The starting design was an 87-residue helical minibinder that laid its first and third helices against a largely helical face of its target, a response regulatory domain-containing protein from Alphaproteobacteria. All structures and binding effects described here were computed, and none was measured.

Target: MTDAPSHQGLRIFAVEDESLVAMQLEDILDDLGCVVAGFAMRIDRAQDMLDAKPAIDAAILDMNIAGTKVYPVAERLRGMGIPIVFATGYGLDGIDPEWRVYPVLQKPYTTEQIARALSQTLVLTNK

Starting design: DAMREVFHDMTYSELVRSYNYLKRLKKALQNELAAVEAAMTDGDEELQYEARLIRREIRILKKLLKRLKILIKLKKAANALGGGDDD

Structure prediction before any mutation:
Amino acid sequence: MTDAPSHQGLRIFAVEDESLVAMQLEDILDDLGCVVAGFAMRIDRAQDMLDAKPAIDAAILDMNIAGTKVYPVAERLRGMGIPIVFATGYGLDGIDPEWRVYPVLQKPYTTEQIARALSQTLVLTNK
Amino acid sequence: DAMREVFHDMTYSELVRSYNYLKRLKKALQNELAAVEAAMTDGDEELQYEARLIRREIRILKKLLKRLKILIKLKKAANALGGGDDD
Repeated sequence: MTDAPSHQGLRIFAVEDESLVAMQLEDILDDLGCVVAGFAMRIDRAQDMLDAKPAIDAAILDMNIAGTKVYPVAERLRGMGIPIVFATGYGLDGIDPEWRVYPVLQKPYTTEQIARALSQTLVLTNK
Repeated sequence: DAMREVFHDMTYSELVRSYNYLKRLKKALQNELAAVEAAMTDGDEELQYEARLIRREIRILKKLLKRLKILIKLKKAANALGGGDDD
């Protein structure tokens, strides 16, 4: 019997508009044993998926989706009590103060960085 | 899935450029892994852990490169069907 990795079976909702980054994130989540609960490349698609009320353990949100901030999706997930990890391709300084409680990753990120950020956001949100 | 989105979003040239860049990154990690393994002795837990992390990242890159190679072949075929042969 092993002390299983902390991420096995976690249902992850992800929003990322850069196609190669999306492919990489899918591969990272698979490597960690996570289940993709939903994967959107546009904000309107993300909102449609959340309308179906999927079971989600944590979310990974790129800060900028096709030139628009991901905040409407983040607000919804926070209202549902779902832990969030943000990712940004620029600096960390542009994140509104109310969201700075969540882990933020600078792209490009690694598998270990995603794993640590998921662990952090789950602890912060008492998951 | 993300593969379909990459196929539609990226041109052949963009795919090849990304493939070549990621291939160089993988080579650099393979060289770093070789250096770590050459320095490692039995019981060196710090270097063993570092080697495990590098192997994980190489595994992710190999998987991504394999998928990109498929997309490059498909994009080339699609361009040939949509582009004229009469240049």

The target's Met23 sat at the centre, surrounded by the binder's Ala2, Met3 and Val6 from helix 1 and Leu64, Arg67 and Leu71 from helix 3. Alongside it ran an acidic strip of the target, Glu26, Asp27, Asp30 and Asp31, which formed salt bridges with the binder's Arg56, Arg59, Lys63 and Arg67. Further along, binder Leu53, Arg56 and Glu57 met the target's Thr110 to Glu112. Each mutant was made from, and compared with, the best design at that point, called the parent.

The first mutant changed leucine 64 to tyrosine and was predicted to bind worse. In helix 3, the leucine had rested against the target's Met23. The mutant could not be placed on the target with confidence, so crowding by the larger ring was only a plausible explanation.

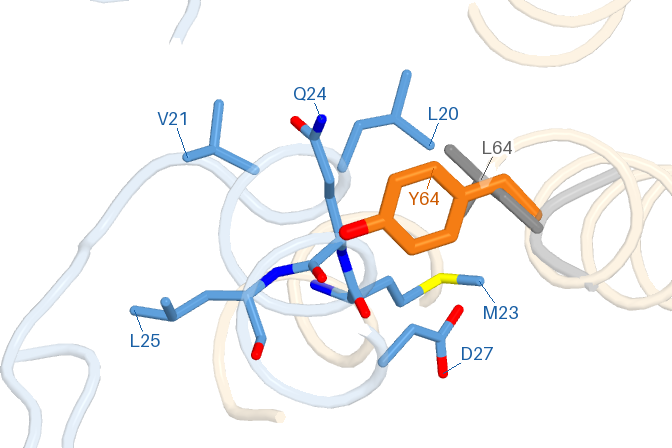
Leucine 64 (gray) to tyrosine (orange), overlaid on the parent's pose, with target residues in blue, including Leu20, Met23, Gln24 and Asp27. Here and below, any dashes link polar atoms that lie close in one sampled model; only those that persist from model to model count as bonds in the text.

Changing isoleucine 60 to histidine also lowered predicted affinity. One helical turn from position 64, the isoleucine had fitted against the target's Asp27, Ile28 and Asp31. No reliable pose emerged for histidine, whose flat, polar ring may have been a poor substitute for a branched hydrocarbon.

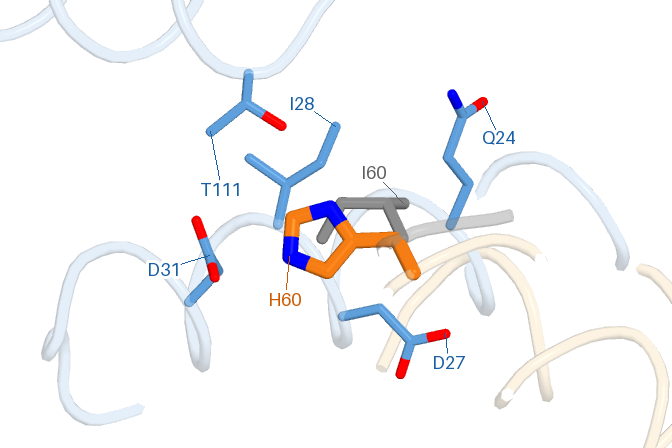
Isoleucine 60 to histidine, overlaid on the parent's pose beside target Asp27, Ile28 and Asp31.

Alanine 2 to valine was predicted to strengthen binding greatly. The alanine, in helix 1, had touched the target's Ala22 and Met23; valine kept these and reached Glu26 and Phe39 too, suggesting that its extra methyl groups filled unused space. Elsewhere, binder Met10 met target Ser19, and hydrogen bonds involving the backbone joined binder Leu64 to target Asp27 and binder Arg67 to target Met23. This mutant became the parent.

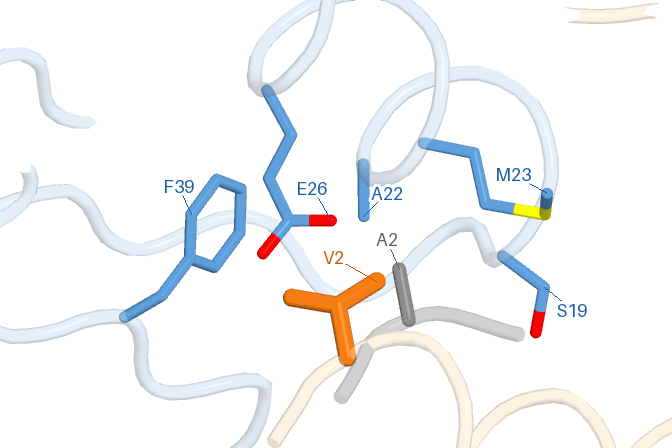
Alanine 2 to valine, with target Ala22, Met23, Glu26 and Phe39.

With isoleucine 60 to methionine, predicted affinity fell sharply. The complex was too uncertain to show what replaced the packing on target Asp27, Ile28 and Asp31. Since methionine is nonpolar, this result and the histidine one together suggested that the site depended on isoleucine's compact, branched shape.

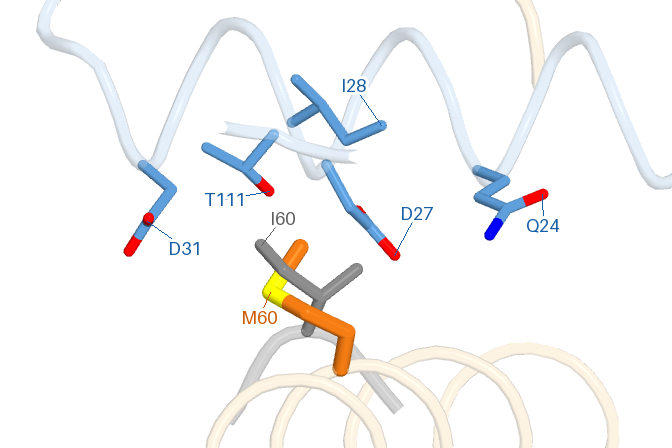
Isoleucine 60 to methionine, with target Asp27, Ile28 and Asp31.

Glutamate 5 to aspartate, together with arginine 67 to lysine, was predicted to be very damaging. Binder Asp5 still touched target Met41. Lys67 kept the contact with target Met23 and the salt bridge to Asp27, but lost the bridge to Glu26 and the hydrogen bond to the Met23 backbone. Binder Leu64 also lost its backbone hydrogen bond. Lysine's amine probably could not span the partners of arginine's broad guanidinium group, although neither edit was tested alone.

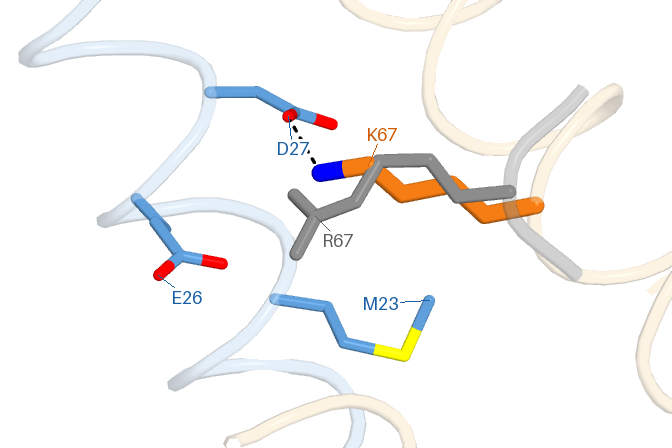
Arginine 67 to lysine, with target Met23, Glu26 and Asp27.

The mutant combining valine 6 to leucine with arginine 56 to methionine was predicted to bind much worse. Val6 had lain against target Ser19 and Met23, while Arg56 had paired with target Asp31 and leaned on Thr111. Without a trustworthy pose, either the added bulk in helix 1 or the missing charge in helix 3 could have been responsible.

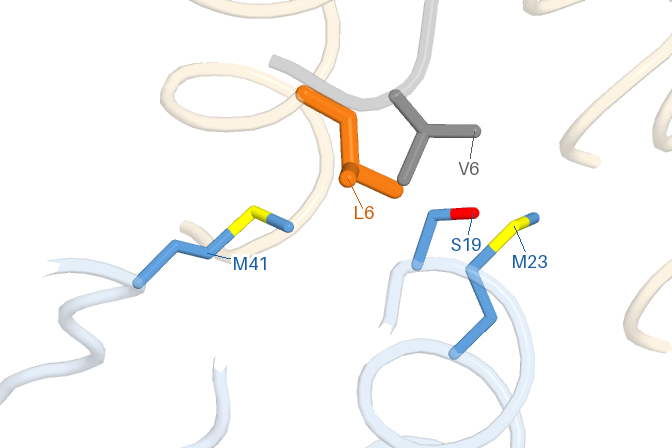
Valine 6 to leucine, with target Ser19, Met23 and Met41.

Tyrosine 49 to arginine, paired with arginine 67 to lysine, was predicted to weaken binding. The tyrosine in helix 3 had hydrogen-bonded to target Glu112 and Arg116, whereas Arg49 found no lasting partner. Lys67 retained only its salt bridge to target Asp27, and binder Leu64 again lost its backbone hydrogen bond. The recurrence cast suspicion on the lysine without isolating it.

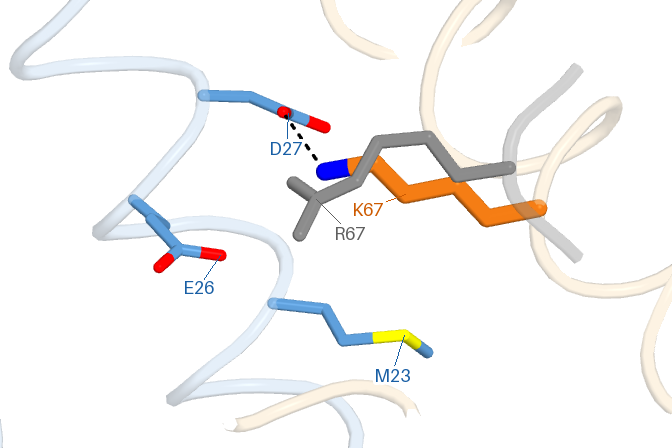
Arginine 67 to lysine in this mutant, beside target Met23, Glu26 and Asp27.

Serine 18 to tyrosine brought a large fall in predicted affinity. This small helix 2 residue had touched the target's Leu20. An aromatic ring may not have fitted there, though the mutant's placement was too uncertain to tell.

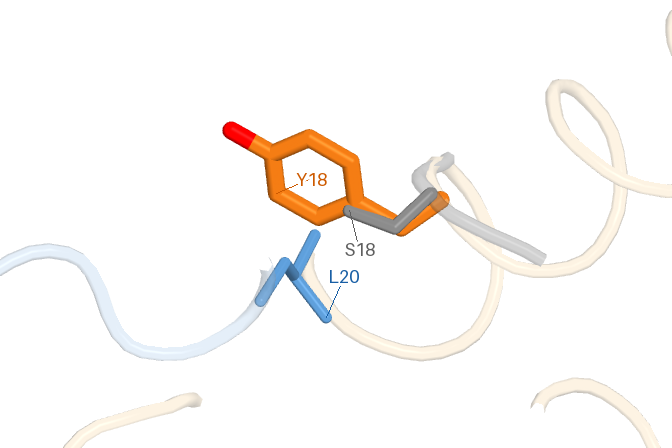
Serine 18 to tyrosine, with target Leu20.

Lysine 27 to arginine and tyrosine 49 to glutamine were together predicted to be tolerated, with binding about unchanged. Binder position 27, in helix 2, made no persistent target contact with either side chain. Gln49 gave up the hydrogen bonds to target Glu112 and Arg116, which suggested that they contributed little. Neither edit was carried forward.

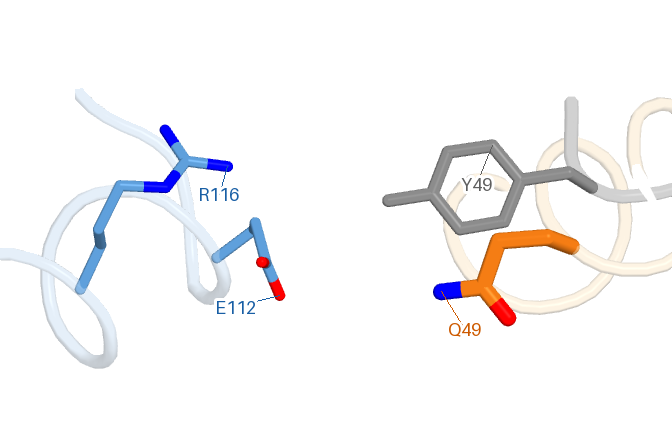
Tyrosine 49 to glutamine, with target Glu112 and Arg116.

Arginine 67 to serine was predicted to weaken binding severely. Arginine had tied together the target's Met23, Glu26 and Asp27 through packing, hydrogen bonding and charge. The mutant had no dependable pose, and a short, neutral serine was unlikely to sustain that network.

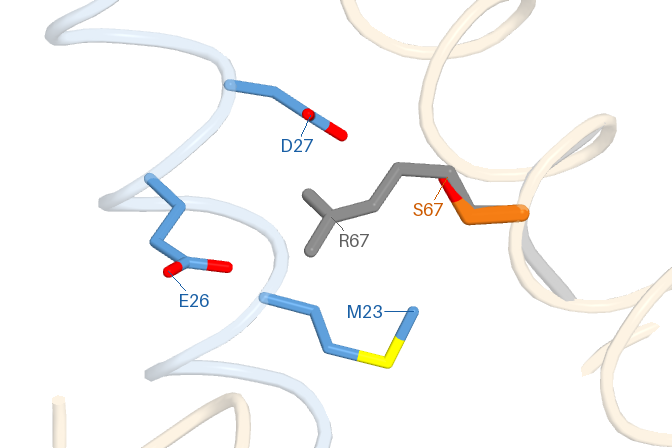
Arginine 67 to serine, overlaid on the parent's pose beside target Met23, Glu26 and Asp27.

Predicted affinity fell with leucine 53 to tyrosine plus arginine 56 to leucine. In helix 3, Tyr53 still lay against target Glu112 and Leu56 against target Thr111, but the salt bridge from position 56 to target Asp31 was gone. That lost charge pair was the most visible explanation, although the tyrosine may have contributed.

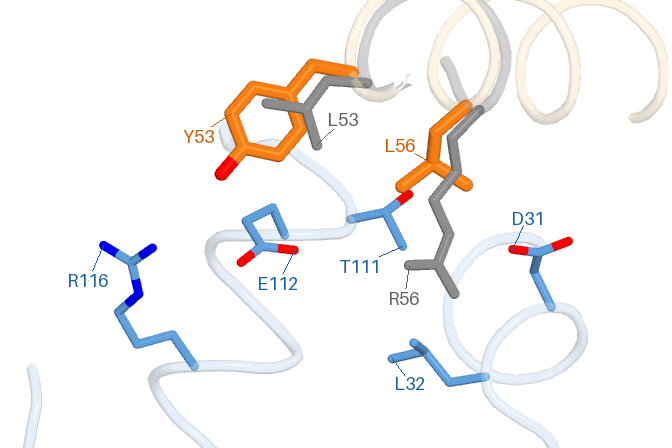
Arginine 56 to leucine and leucine 53 to tyrosine, with target Asp31, Thr111 and Glu112.

Arginine 59 to lysine left predicted affinity about the same. From helix 3, lysine formed the same salt bridge to target Asp31, so a positive charge appeared sufficient for this simple pairing. The parent kept its arginine.

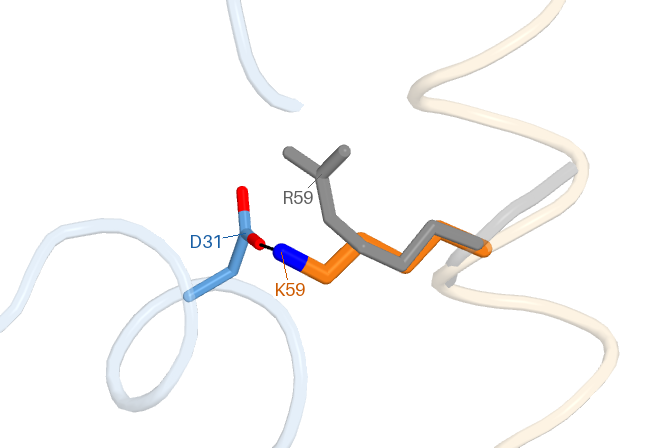
Arginine 59 to lysine, with target Asp31.

Leucine 53 to tyrosine, this time with leucine 64 to histidine, was predicted to be highly damaging. The leucines had contacted target Glu112 and Met23, respectively, and the new complex could not be modelled reliably. A polar ring beside the methionine was a plausible cause, in keeping with the earlier tyrosine at 64, but the effects of the edits could not be separated.

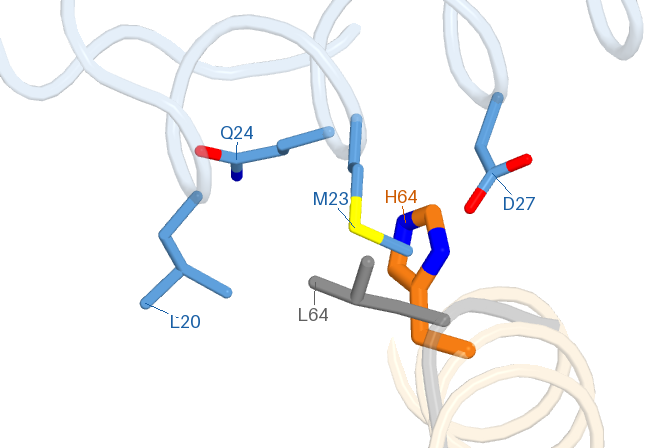
Leucine 64 to histidine, overlaid on the parent's pose beside target Leu20, Met23, Gln24 and Asp27.

A mutant carrying valine 6 to tyrosine and methionine 10 to threonine was predicted to bind far worse. Tyr6 kept target Ser19 and Met23 and added Leu20, but Thr10, in the loop after helix 1, let go of target Ser19. Binder Leu64 lost its backbone hydrogen bond, and binder Leu68 came away from target Met23. The ring may have gained its local contact at the expense of helix 3's seating.

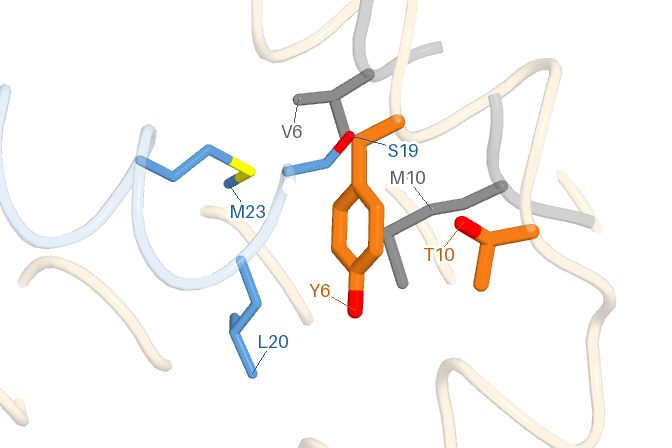
Valine 6 to tyrosine and methionine 10 to threonine, with target Ser19, Leu20 and Met23.

With aspartate 1 to serine and leucine 61 to lysine, predicted affinity rose substantially. Neither original residue had engaged the target consistently. Now Ser1 grazed target Glu26, Lys61 in helix 3 hydrogen-bonded to target Gln24, and binder Val2 gained a backbone hydrogen bond to target Glu26. Removing a negative charge near the acidic strip may have let the N-terminus settle while lysine supplied a polar partner, but neither edit could be credited alone. Both joined Val2 in the new parent.

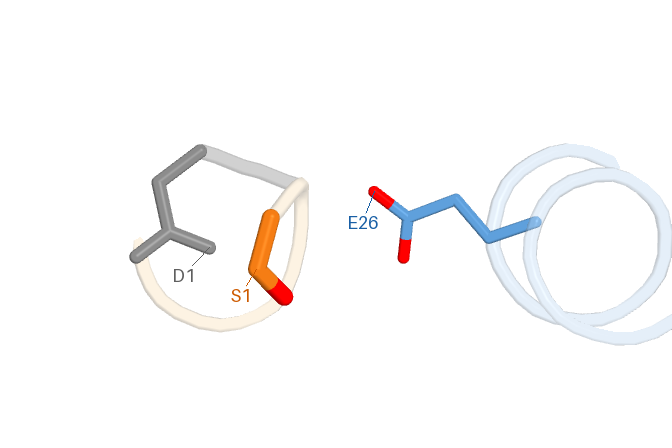
Aspartate 1 to serine, with target Glu26.

Arginine 67 to tyrosine was predicted to weaken binding greatly. The edit removed the charge that had paired with target Glu26 and Asp27, and no convincing pose remained. As with lysine and serine, the likeliest reading was that the replacement lacked arginine's combination of reach, charge and hydrogen-bond donors.

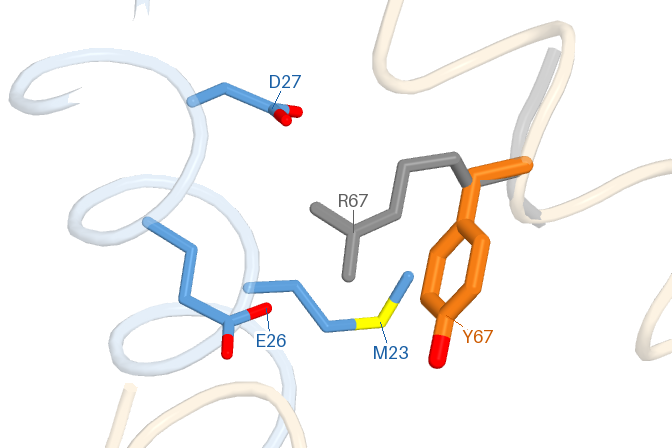
Arginine 67 to tyrosine, overlaid on the parent's pose beside target Met23, Glu26 and Asp27.

Changing serine 1 to histidine lowered predicted affinity. The light contact with target Glu26 disappeared, and neighbouring binder Val2 lost both its backbone hydrogen bond to that glutamate and its packing against target Met41. Position 1 seemed to matter through the seating of its neighbour, which a small, neutral residue may have eased.

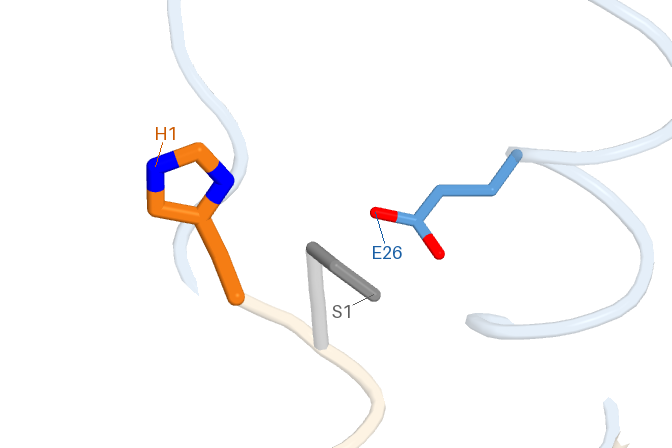
Serine 1 to histidine, with target Glu26.

Glutamate 57 to glutamine, combined with leucine 64 to valine, was predicted to be strongly damaging. Glu57 had touched target Thr110 and hydrogen-bonded to the side chain and backbone of Thr111; glutamine, a weaker acceptor, held none of this. Val64 kept target Met23 and Gln24 but lost Leu20 and Asp27. Helix 1 apparently shifted: binder Glu5 and Asp9 gained salt bridges to target Arg45 and Arg42, while binder Val2 and Asp9 lost their hydrogen bonds to target Glu26 and Ser19. Either edit could have driven the rearrangement.

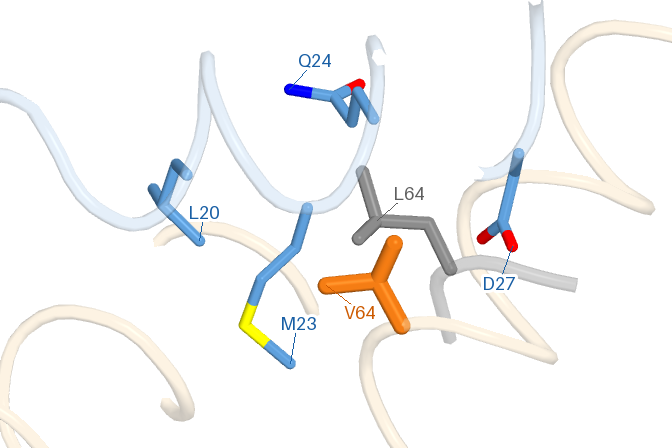
Leucine 64 to valine, with target Leu20, Met23, Gln24 and Asp27.

Predicted affinity dropped steeply with leucine 64 to valine plus arginine 67 to threonine. Val64 again fell short of target Leu20, and Thr67 only brushed target Met23, with no salt bridges to Glu26 or Asp27. Binder Val2 lost its hydrogen bond and its contact with target Met41, while binder Tyr21 replaced Ser18 against target Leu20. Earlier mutants suggested that losing the arginine could suffice, leaving valine's share uncertain.

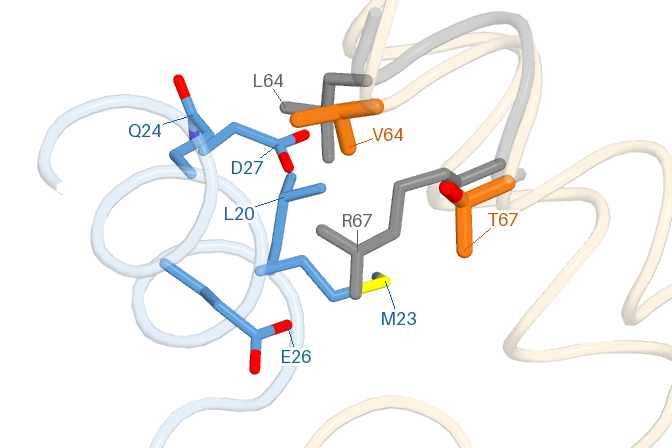
Leucine 64 to valine and arginine 67 to threonine, with target Leu20, Met23, Glu26 and Asp27.

The best design therefore carried aspartate 1 to serine, alanine 2 to valine and leucine 61 to lysine. It had a confidently modelled interface and was predicted to bind far better than the start.

Final design: SVMREVFHDMTYSELVRSYNYLKRLKKALQNELAAVEAAMTDGDEELQYEARLIRREIRIKKKLLKRLKILIKLKKAANALGGGDDD

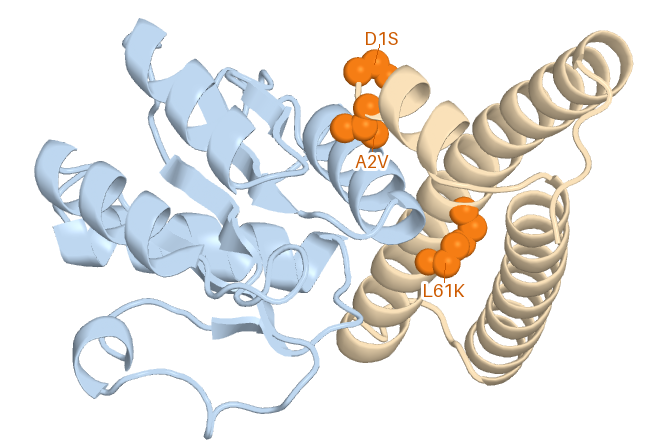
The final complex, with the target pale blue, the binder pale orange and the side chains that differ from the start as orange spheres.

Overall, the predictions favored closely fitted aliphatic side chains around the target's Met23 and Ile28: valine at binder positions 2 and 6, isoleucine at 60 and leucine at 64. Along the target's acidic strip they favored positive charge, specifically arginine at binder position 67, probably arginine at 56, and either arginine or lysine at 59. A small, neutral residue at binder position 1 together with lysine at 61 was predicted to be advantageous. Binder Glu57 appeared worth keeping against target Thr111, whereas Tyr49 looked dispensable. The changes to avoid, on these predictions, were rings at binder positions 1, 18, 60 and 64, methionine at 60, any tested replacement of Arg67 and, less certainly because the edits came in pairs, extra bulk at 6 or a shorter side chain at 64.